# Fitting a minibinder to an archaeal signal recognition particle protein

The starting design is a 71-residue helical minibinder that rests mainly its first and third helices against the signal recognition particle 19 kDa protein of a Candidatus Bathyarchaeota archaeon. All structures and binding effects here are predicted by computation, not measured at the bench.

Target sequence: MRSLCKVFTVKLPGKAIVWLVYLDANLPRRLGRKVPKSLAIEAPTLSELTEACKRLKLEFQLREDARYPRIWWGRRGYIIVDKFASKSKLLKTLALEIRRLRNEKAEYGRR

Starting binder: QAEAELIRLFERTVAAKSPRQMRRRFYRLERAFRRHGYADYIEEAADDAGLDIDEARRKRAAGEDPPDDDQ

Helix 1 lies against the target's strands. The binder's Glu3 meets target Lys15, Ile7 meets target Ile80, Phe10 covers target Ile17 and Tyr78, and Val14 touches target Trp19 and Pro69. Glu11 forms a salt bridge with target Arg63. Met22 in helix 2 and Tyr41 in the following loop rest on target Pro69 and Pro13, respectively.

Helix 3 supplies carboxylates. Glu44 pairs with target Lys83 and Lys87, and Asp47 with target Lys34. Asp48 has a whole network: packing against target Ile17, a backbone hydrogen bond with target Trp19, a hydrogen bond to target Tyr22 and a salt bridge to target Lys87.

Each round modifies the parent sequence, the best design up to that point. Residues belong to the binder unless marked as the target's.

## Round 1: Leu6Phe + Phe33Tyr

Neither Leu6 in helix 1 nor Phe33 in helix 2 makes lasting contact with the target. Against the starting sequence, the pair likely wins on predicted binding and is carried forward. The new rings also lack steady contacts, so the interface offers no explanation, and neither substitution can be credited alone.

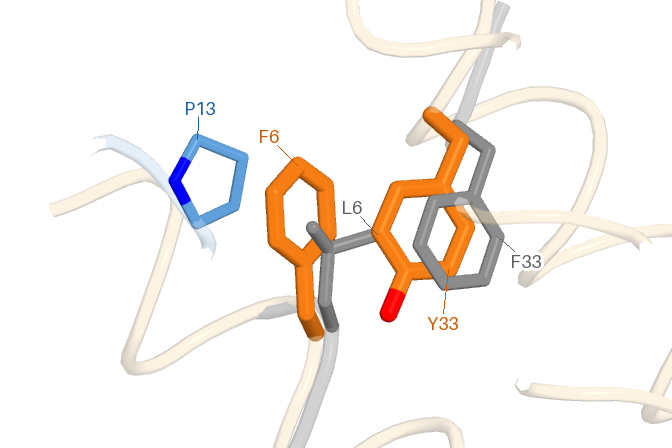
Leu6Phe + Phe33Tyr with target Pro13, showing old side chains in gray, new ones in orange and the target in blue. In every panel, a dashed line is a polar contact in that particular model; the description keeps to bonds found in a majority of the models.

## Round 2: Phe6Tyr + Asp48Ser

Phe6 has no regular partner, whereas Asp48 engages target Ile17, Trp19, Tyr22 and Lys87. As far as modelled binding goes, the pair is highly detrimental, and the parent sequence stays. The variant cannot be placed reliably on the target. Losing the charge opposite target Lys87 is a plausible cause, though Tyr6 may contribute.

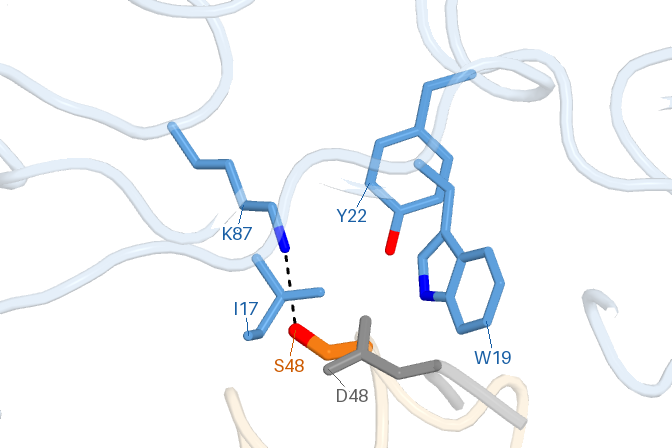
Asp48Ser with target Ile17, Trp19, Tyr22 and Lys87.

## Round 3: Glu11Trp + Glu44Arg + Gly50Ser

Glu11 pairs with target Arg63 and Glu44 with target Lys83 and Lys87, while loop residue Gly50 grazes target Tyr68 and Arg70. The combination greatly weakens predicted binding and is dropped. No convincing bound arrangement emerges. Removing both carboxylates and pointing an arginine toward lysines probably spoils the charge match.

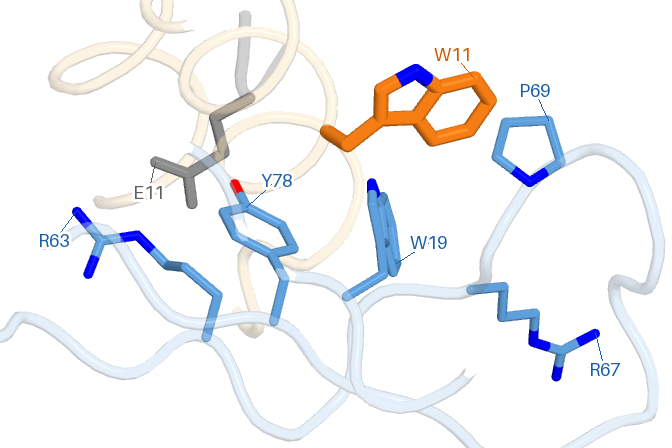
Glu11Trp overlaid on the parent's pose, with target Trp19, Arg63, Arg67, Pro69 and Tyr78.

## Round 4: Glu3Arg + Val14Ile + Asp48His

Glu3 leans on target Lys15, Val14 touches target Trp19, and Asp48 holds its polar network. Relative to the parent sequence, computed affinity falls sharply, and the set is discarded. The binder's position becomes uncertain. Two acids near target lysines disappear, which could account for the loss, but this round cannot separate the three effects.

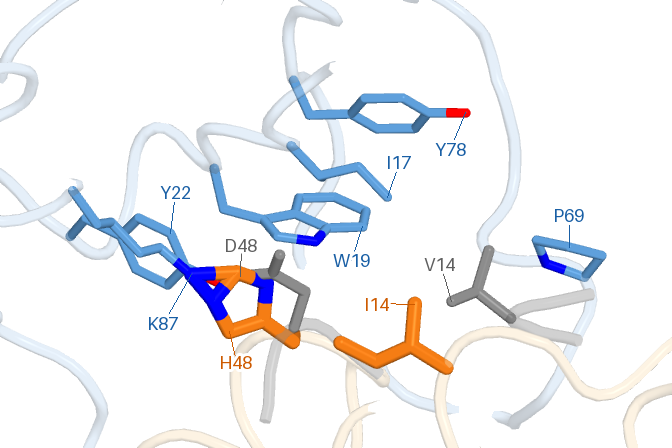
Asp48His + Val14Ile with target Ile17, Trp19, Tyr22, Pro69, Tyr78 and Lys87.

## Round 5: Tyr38His

Tyr38, in the loop after helix 2, just brushes target Leu12 and Pro13. The Tyr38His variant roughly keeps its predicted affinity, and the parent sequence retains tyrosine. Histidine makes no persistent contact, suggesting that this light touch contributes little in the present parent.

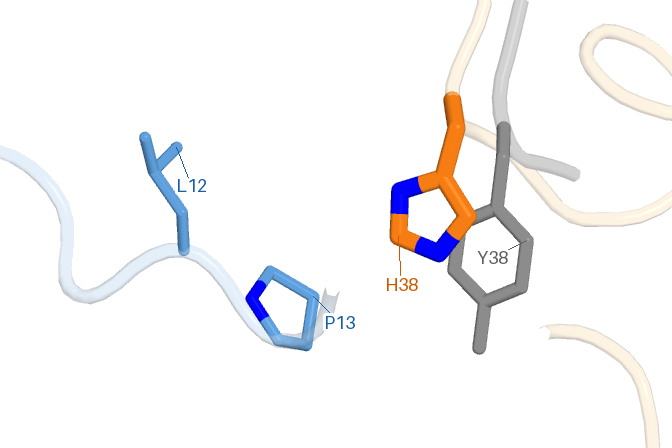
Tyr38His with target Leu12 and Pro13.

## Round 6: Phe10Leu + Glu44Leu

Phe10 sits against target Ile17, Trp19 and Tyr78, and Glu44 bridges target Lys83 and Lys87. Against the parent sequence, the pair likely loses heavily on modelled binding and is set aside.

The binder now docks differently, with Leu10 on target Pro69 and Arg70, and Leu44 on target Trp19 and Tyr78. Trading a charged anchor for a greasy side chain while shrinking the phenylalanine may remove what specifies the original orientation.

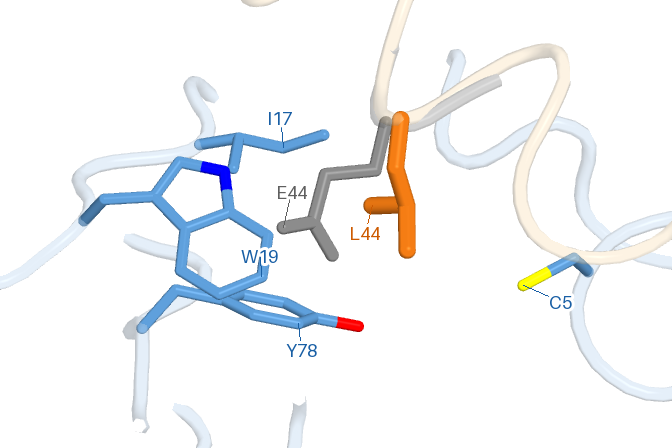
Glu44Leu with target Cys5, Ile17, Trp19 and Tyr78, the parent binder overlaid on the variant's pose.

## Round 7: Tyr41Met

Tyr41 skims the target loop at Leu12, Pro13 and Gly14. For predicted binding, Tyr41Met is about neutral and is not adopted. Methionine lightly touches target Lys83 instead, apparently exchanging one marginal contact for another.

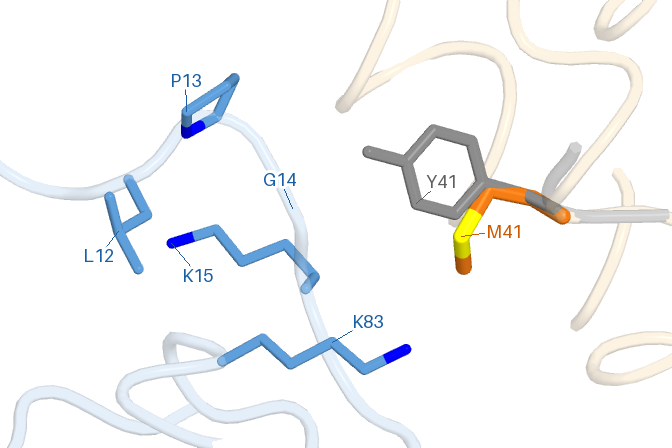
Tyr41Met with target Leu12, Pro13, Gly14, Lys15 and Lys83.

## Round 8: Val14Ile

Val14, on helix 1, rests against target Trp19. Val14Ile strengthens computed binding and joins the parent sequence.

Isoleucine reaches target Pro69 and Tyr78 as well as Trp19, so its extra carbon probably fills this hydrophobic patch better. Elsewhere, Glu3 gains packing against target Gly14, Glu11 a hydrogen bond to target Tyr78, and Asp47 a backbone hydrogen bond with target Tyr68. The loss in round 4 therefore probably comes from the accompanying substitutions.

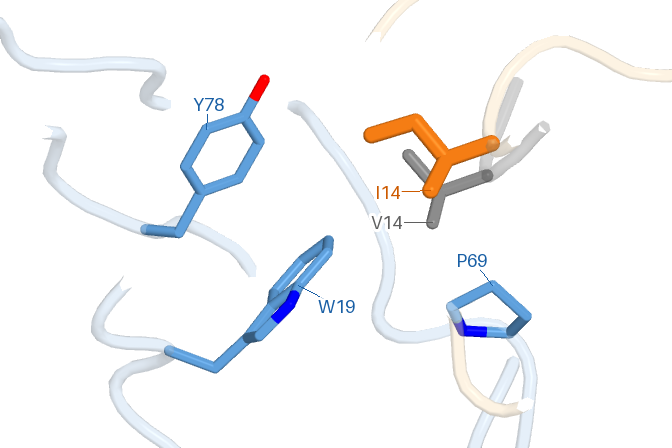
Val14Ile with target Trp19, Pro69 and Tyr78.

## Round 9: Glu3Leu + Tyr38Met

In the new parent, Glu3 lies against target Pro13 and Gly14 and hydrogen bonds to the glycine's backbone, while Tyr38 covers target Lys11, Leu12 and Pro13. Predicted affinity decreases steeply with this pair, so the parent sequence stands.

Leu3 settles on target Lys15, Met38 finds no stable partner, and Tyr41 leaves target Pro13. The binder seems to release this target loop, whose backbone a leucine side chain cannot hydrogen bond to.

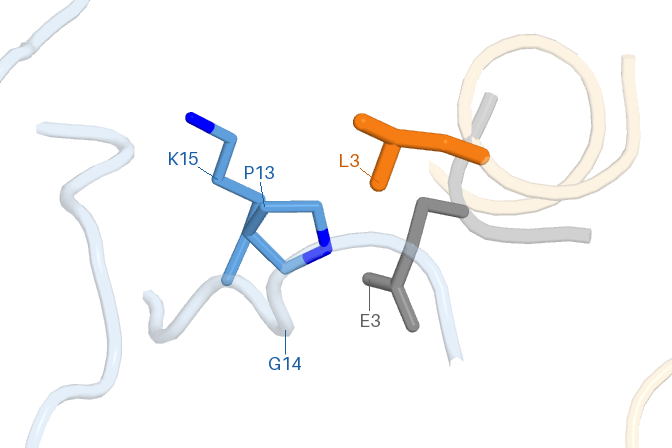
Glu3Leu with target Pro13, Gly14 and Lys15.

## Round 10: Ile7Met + Tyr38Leu + Glu44Trp

Ile7 contacts target Ile80, Tyr38 lines the target's Lys11 to Pro13 stretch, and Glu44 pairs with target Lys83 and Lys87. The variant loses much of its expected affinity and is not kept. There is no trustworthy pose to inspect, but tryptophan's inability to replace those salt bridges is one reasonable suspect.

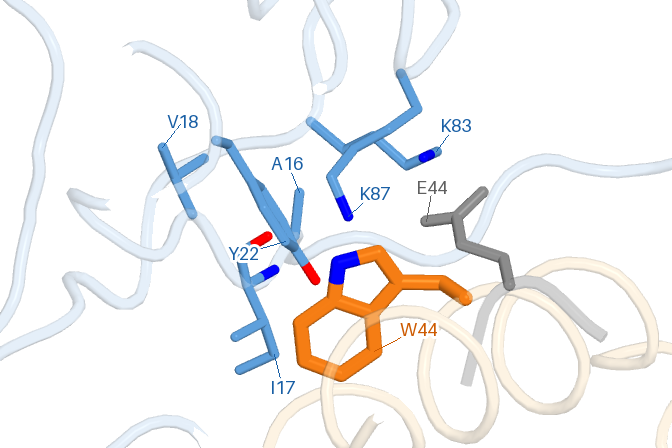
Glu44Trp overlaid on the parent's pose, with target Ala16, Ile17, Val18, Tyr22, Lys83 and Lys87.

## Round 11: Met22Gln + Asp48Ser

Met22 rests on target Pro69, and Asp48 links target Ile17, Trp19, Tyr22 and Lys87. The pair likely loses to the parent sequence by a wide margin in predicted binding and is dropped.

Gln22 lets go of the proline, while Ser48 hydrogen bonds to target Trp19 and Tyr22 without a salt bridge. The binder shifts: Ile7, Glu11 and Glu44 pick up packing, while Glu3, Ile14 and Tyr38 lose some. The new contacts apparently cannot repay the combined loss of a charge pair and hydrophobic packing.

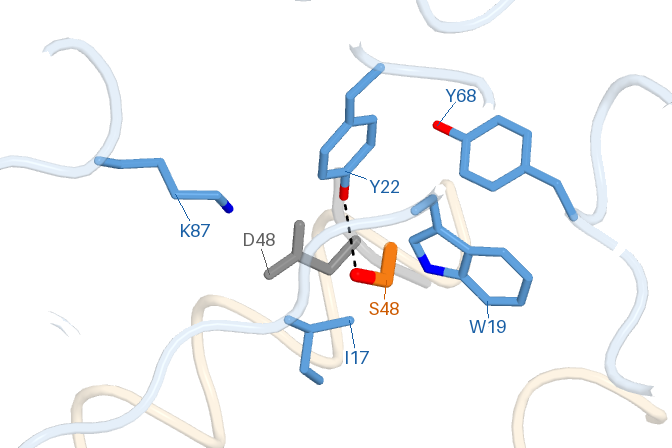
Asp48Ser with target Ile17, Trp19, Tyr22, Tyr68 and Lys87.

## Round 12: Glu3Gln + Gly50Val

Glu3 holds target Pro13 and Gly14, and Gly50 sits at the fringe of target Tyr68 and Arg70. In terms of computed binding, the pair is severely detrimental and goes no further. The docking is too uncertain to explain why. Valine might crowd the target or strain a loop that suits glycine, but the lost charge at position 3 could also matter.

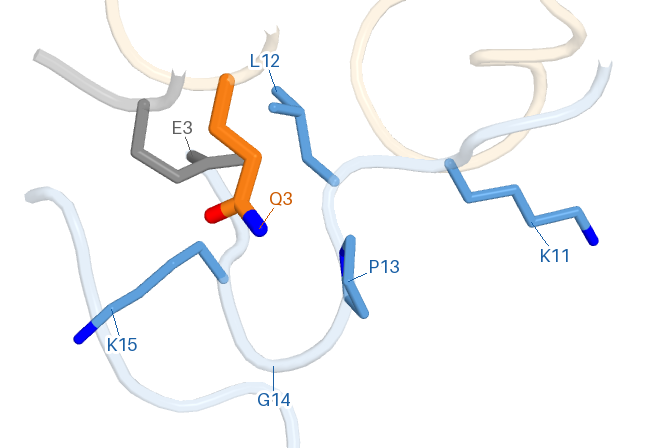
Glu3Gln with target Lys11, Leu12, Pro13, Gly14 and Lys15.

## Round 13: Phe10Leu + Tyr41Gly + Asp48Ser

Phe10 covers target Ile17 and Tyr78, Tyr41 lies on target Leu12 and Pro13, and Asp48 makes its usual network. Together the substitutions greatly weaken modelled binding, leaving the parent sequence in place.

Leu10 retains only target Ile17, and Gly41 scarcely reaches target Leu12. Ser48 keeps the contacts with target Ile17 and Trp19 but loses target Tyr22 and offers target Lys87 only a hydrogen bond. Phe6 and Asp47 gain contacts as Glu3 and Ile14 shed some. Three smaller side chains probably leave the interface underpacked and short of a charge.

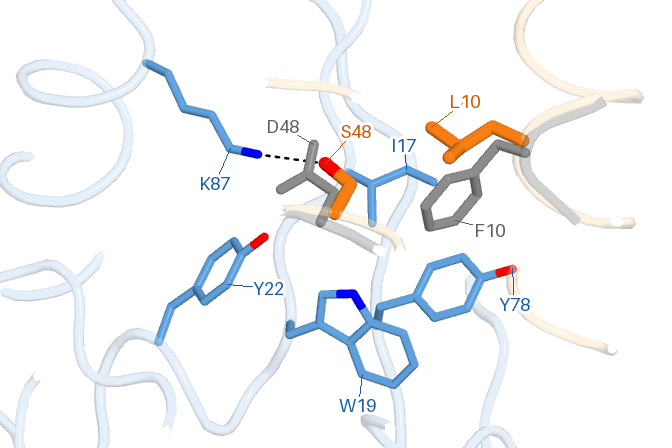
Asp48Ser + Phe10Leu with target Ile17, Trp19, Tyr22, Tyr78 and Lys87.

## Round 14: Phe10Tyr + Ile14Ser + Leu51Trp

Phe10 and Ile14 together cover target Ile17, Trp19, Pro69 and Tyr78, while loop residue Leu51 grazes target Arg70. Predicted affinity drops far below that of the parent sequence, which is retained. No dependable complex forms in the model. Bringing hydroxyls onto a hydrophobic patch while shortening residue 14 is a likely cost, although the bulky Trp51 cannot be excluded.

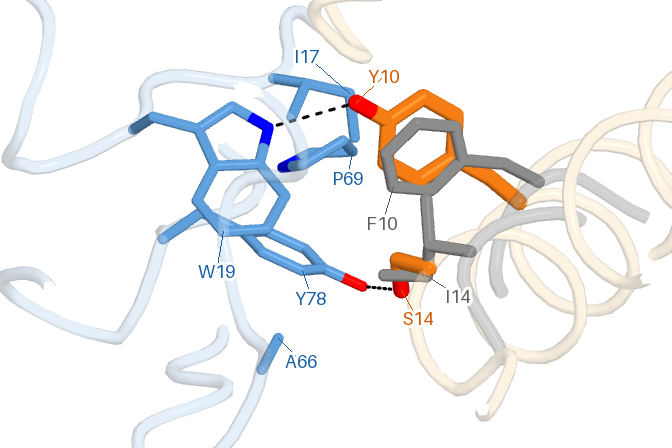
Phe10Tyr + Ile14Ser with target Ile17, Trp19, Ala66, Pro69 and Tyr78.

## Round 15: Ile7Tyr + Tyr41Val + Asp48Phe

Ile7 meets target Ile80, Tyr41 meets target Leu12 and Pro13, and Asp48's partners include target Tyr22 and Lys87. This variant suffers a large loss of computed affinity and is discarded. Its placement is unresolved. Phenylalanine puts a nonpolar ring where a carboxylate satisfies a hydroxyl and an amine, which plausibly explains part of the loss.

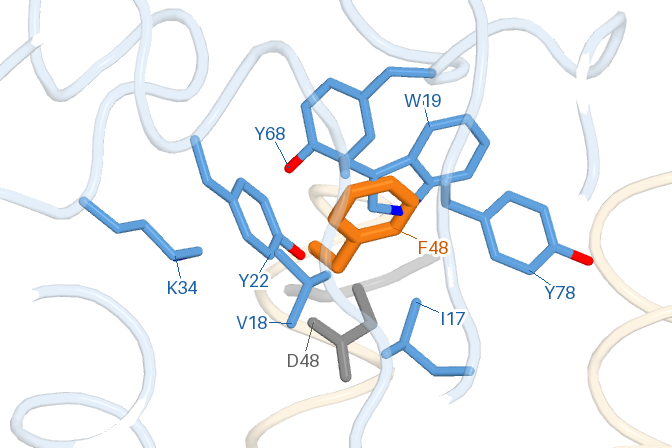
Asp48Phe overlaid on the parent's pose, with target Ile17, Val18, Trp19, Tyr22, Lys34, Tyr68 and Tyr78.

## Round 16: Glu3Ala + Phe10Trp

Glu3 bonds to the backbone of target Gly14, and Phe10 sits on target Ile17 and Tyr78. Against the parent sequence, the pair likely loses on predicted binding, plainly though not drastically, and is not adopted.

Trp10 keeps both partners and adds target Trp19, but Ala3 loses the hydrogen bond and only brushes target Lys15. Ile14 and Met22 leave target Pro69, and Tyr38 leaves target Pro13. The larger ring may displace its neighbors, or the missing bond may loosen the interface's edge.

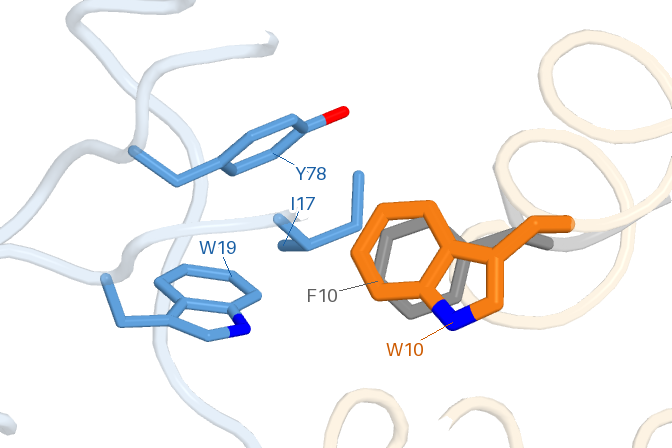
Phe10Trp with target Ile17, Trp19 and Tyr78.

## Round 17: Gln1Ser + Glu3Ser + Arg34Ile

Gln1 at the N terminus and Arg34 in helix 2 have no consistent target partners. Glu3 contacts target Pro13 and Gly14 and bonds to the latter's backbone. As far as predicted binding goes, the trio is beneficial and becomes the parent sequence.

Ser3 preserves that hydrogen bond with a smaller, neutral side chain, and Tyr41 gains one to the backbone of target Lys11. Ser1 and Ile34 make no sustained contact. A better fit along the target loop is plausible, but the gain belongs to the three together.

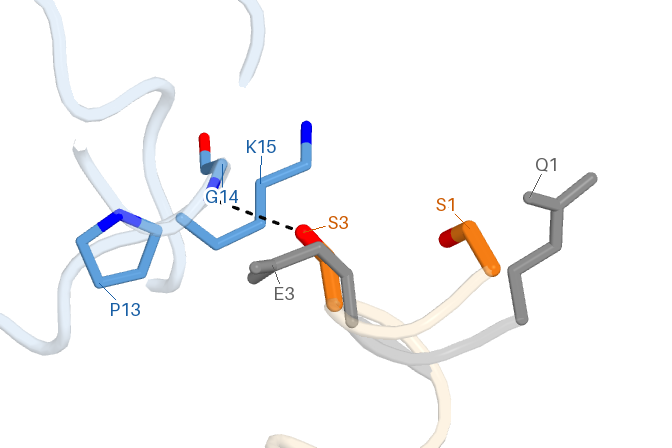
Glu3Ser + Gln1Ser with target Pro13, Gly14 and Lys15.

## The resulting design

The best design comes from round 17 and carries Gln1Ser + Glu3Ser + Leu6Phe + Val14Ile + Phe33Tyr + Arg34Ile. It is predicted to bind far better than the start, with a confidently modelled interface.

Final binder: SASAEFIRLFERTIAAKSPRQMRRRFYRLERAYIRHGYADYIEEAADDAGLDIDEARRKRAAGEDPPDDDQ

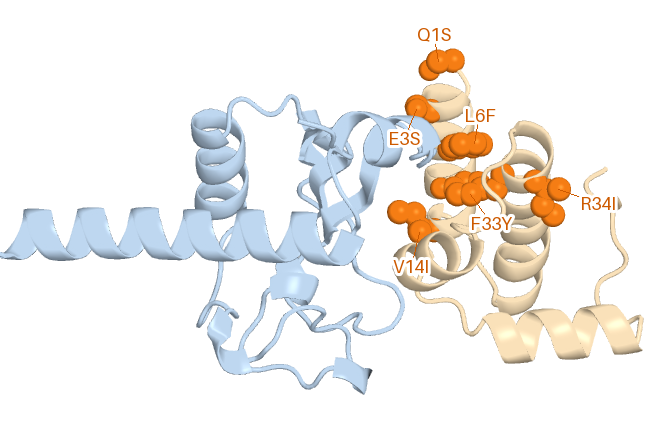
The whole final complex, with the target in pale blue, the binder in pale orange and side chains that differ from the start as orange spheres.

## What this target wants from a binder

The predictions favor a hydrophobic center on helix 1: Ile7 against target Lys15 and Ile80, Phe10 against target Ile17 and Tyr78, and Ile14 against target Trp19 and Tyr78. Met22 extends it to target Pro69. Isoleucine over valine at position 14 is the only gain traced to a single substitution.

Around that center they favor acids facing the target's basic residues: Glu11 for Arg63, Glu44 for Lys83 and Lys87, Asp47 for Lys34, and Asp48 for Lys87 and the nearby target Tyr22. Every variant replacing Glu44 or Asp48 fares far worse, although each also carries other changes.

Along the target's Lys11 to Gly14 loop, the favored design has a small hydrogen-bonding serine at position 3 and tyrosines at 38 and 41. His38 and Met41 are each tolerated in a parent that touches this loop only lightly.

The predictions argue against removing or reversing the acidic charges, resizing Phe10, making positions 14 or 22 polar, putting a nonpolar residue at position 3, or replacing Gly50. These cautions all come from combined substitutions, so each remains an inference.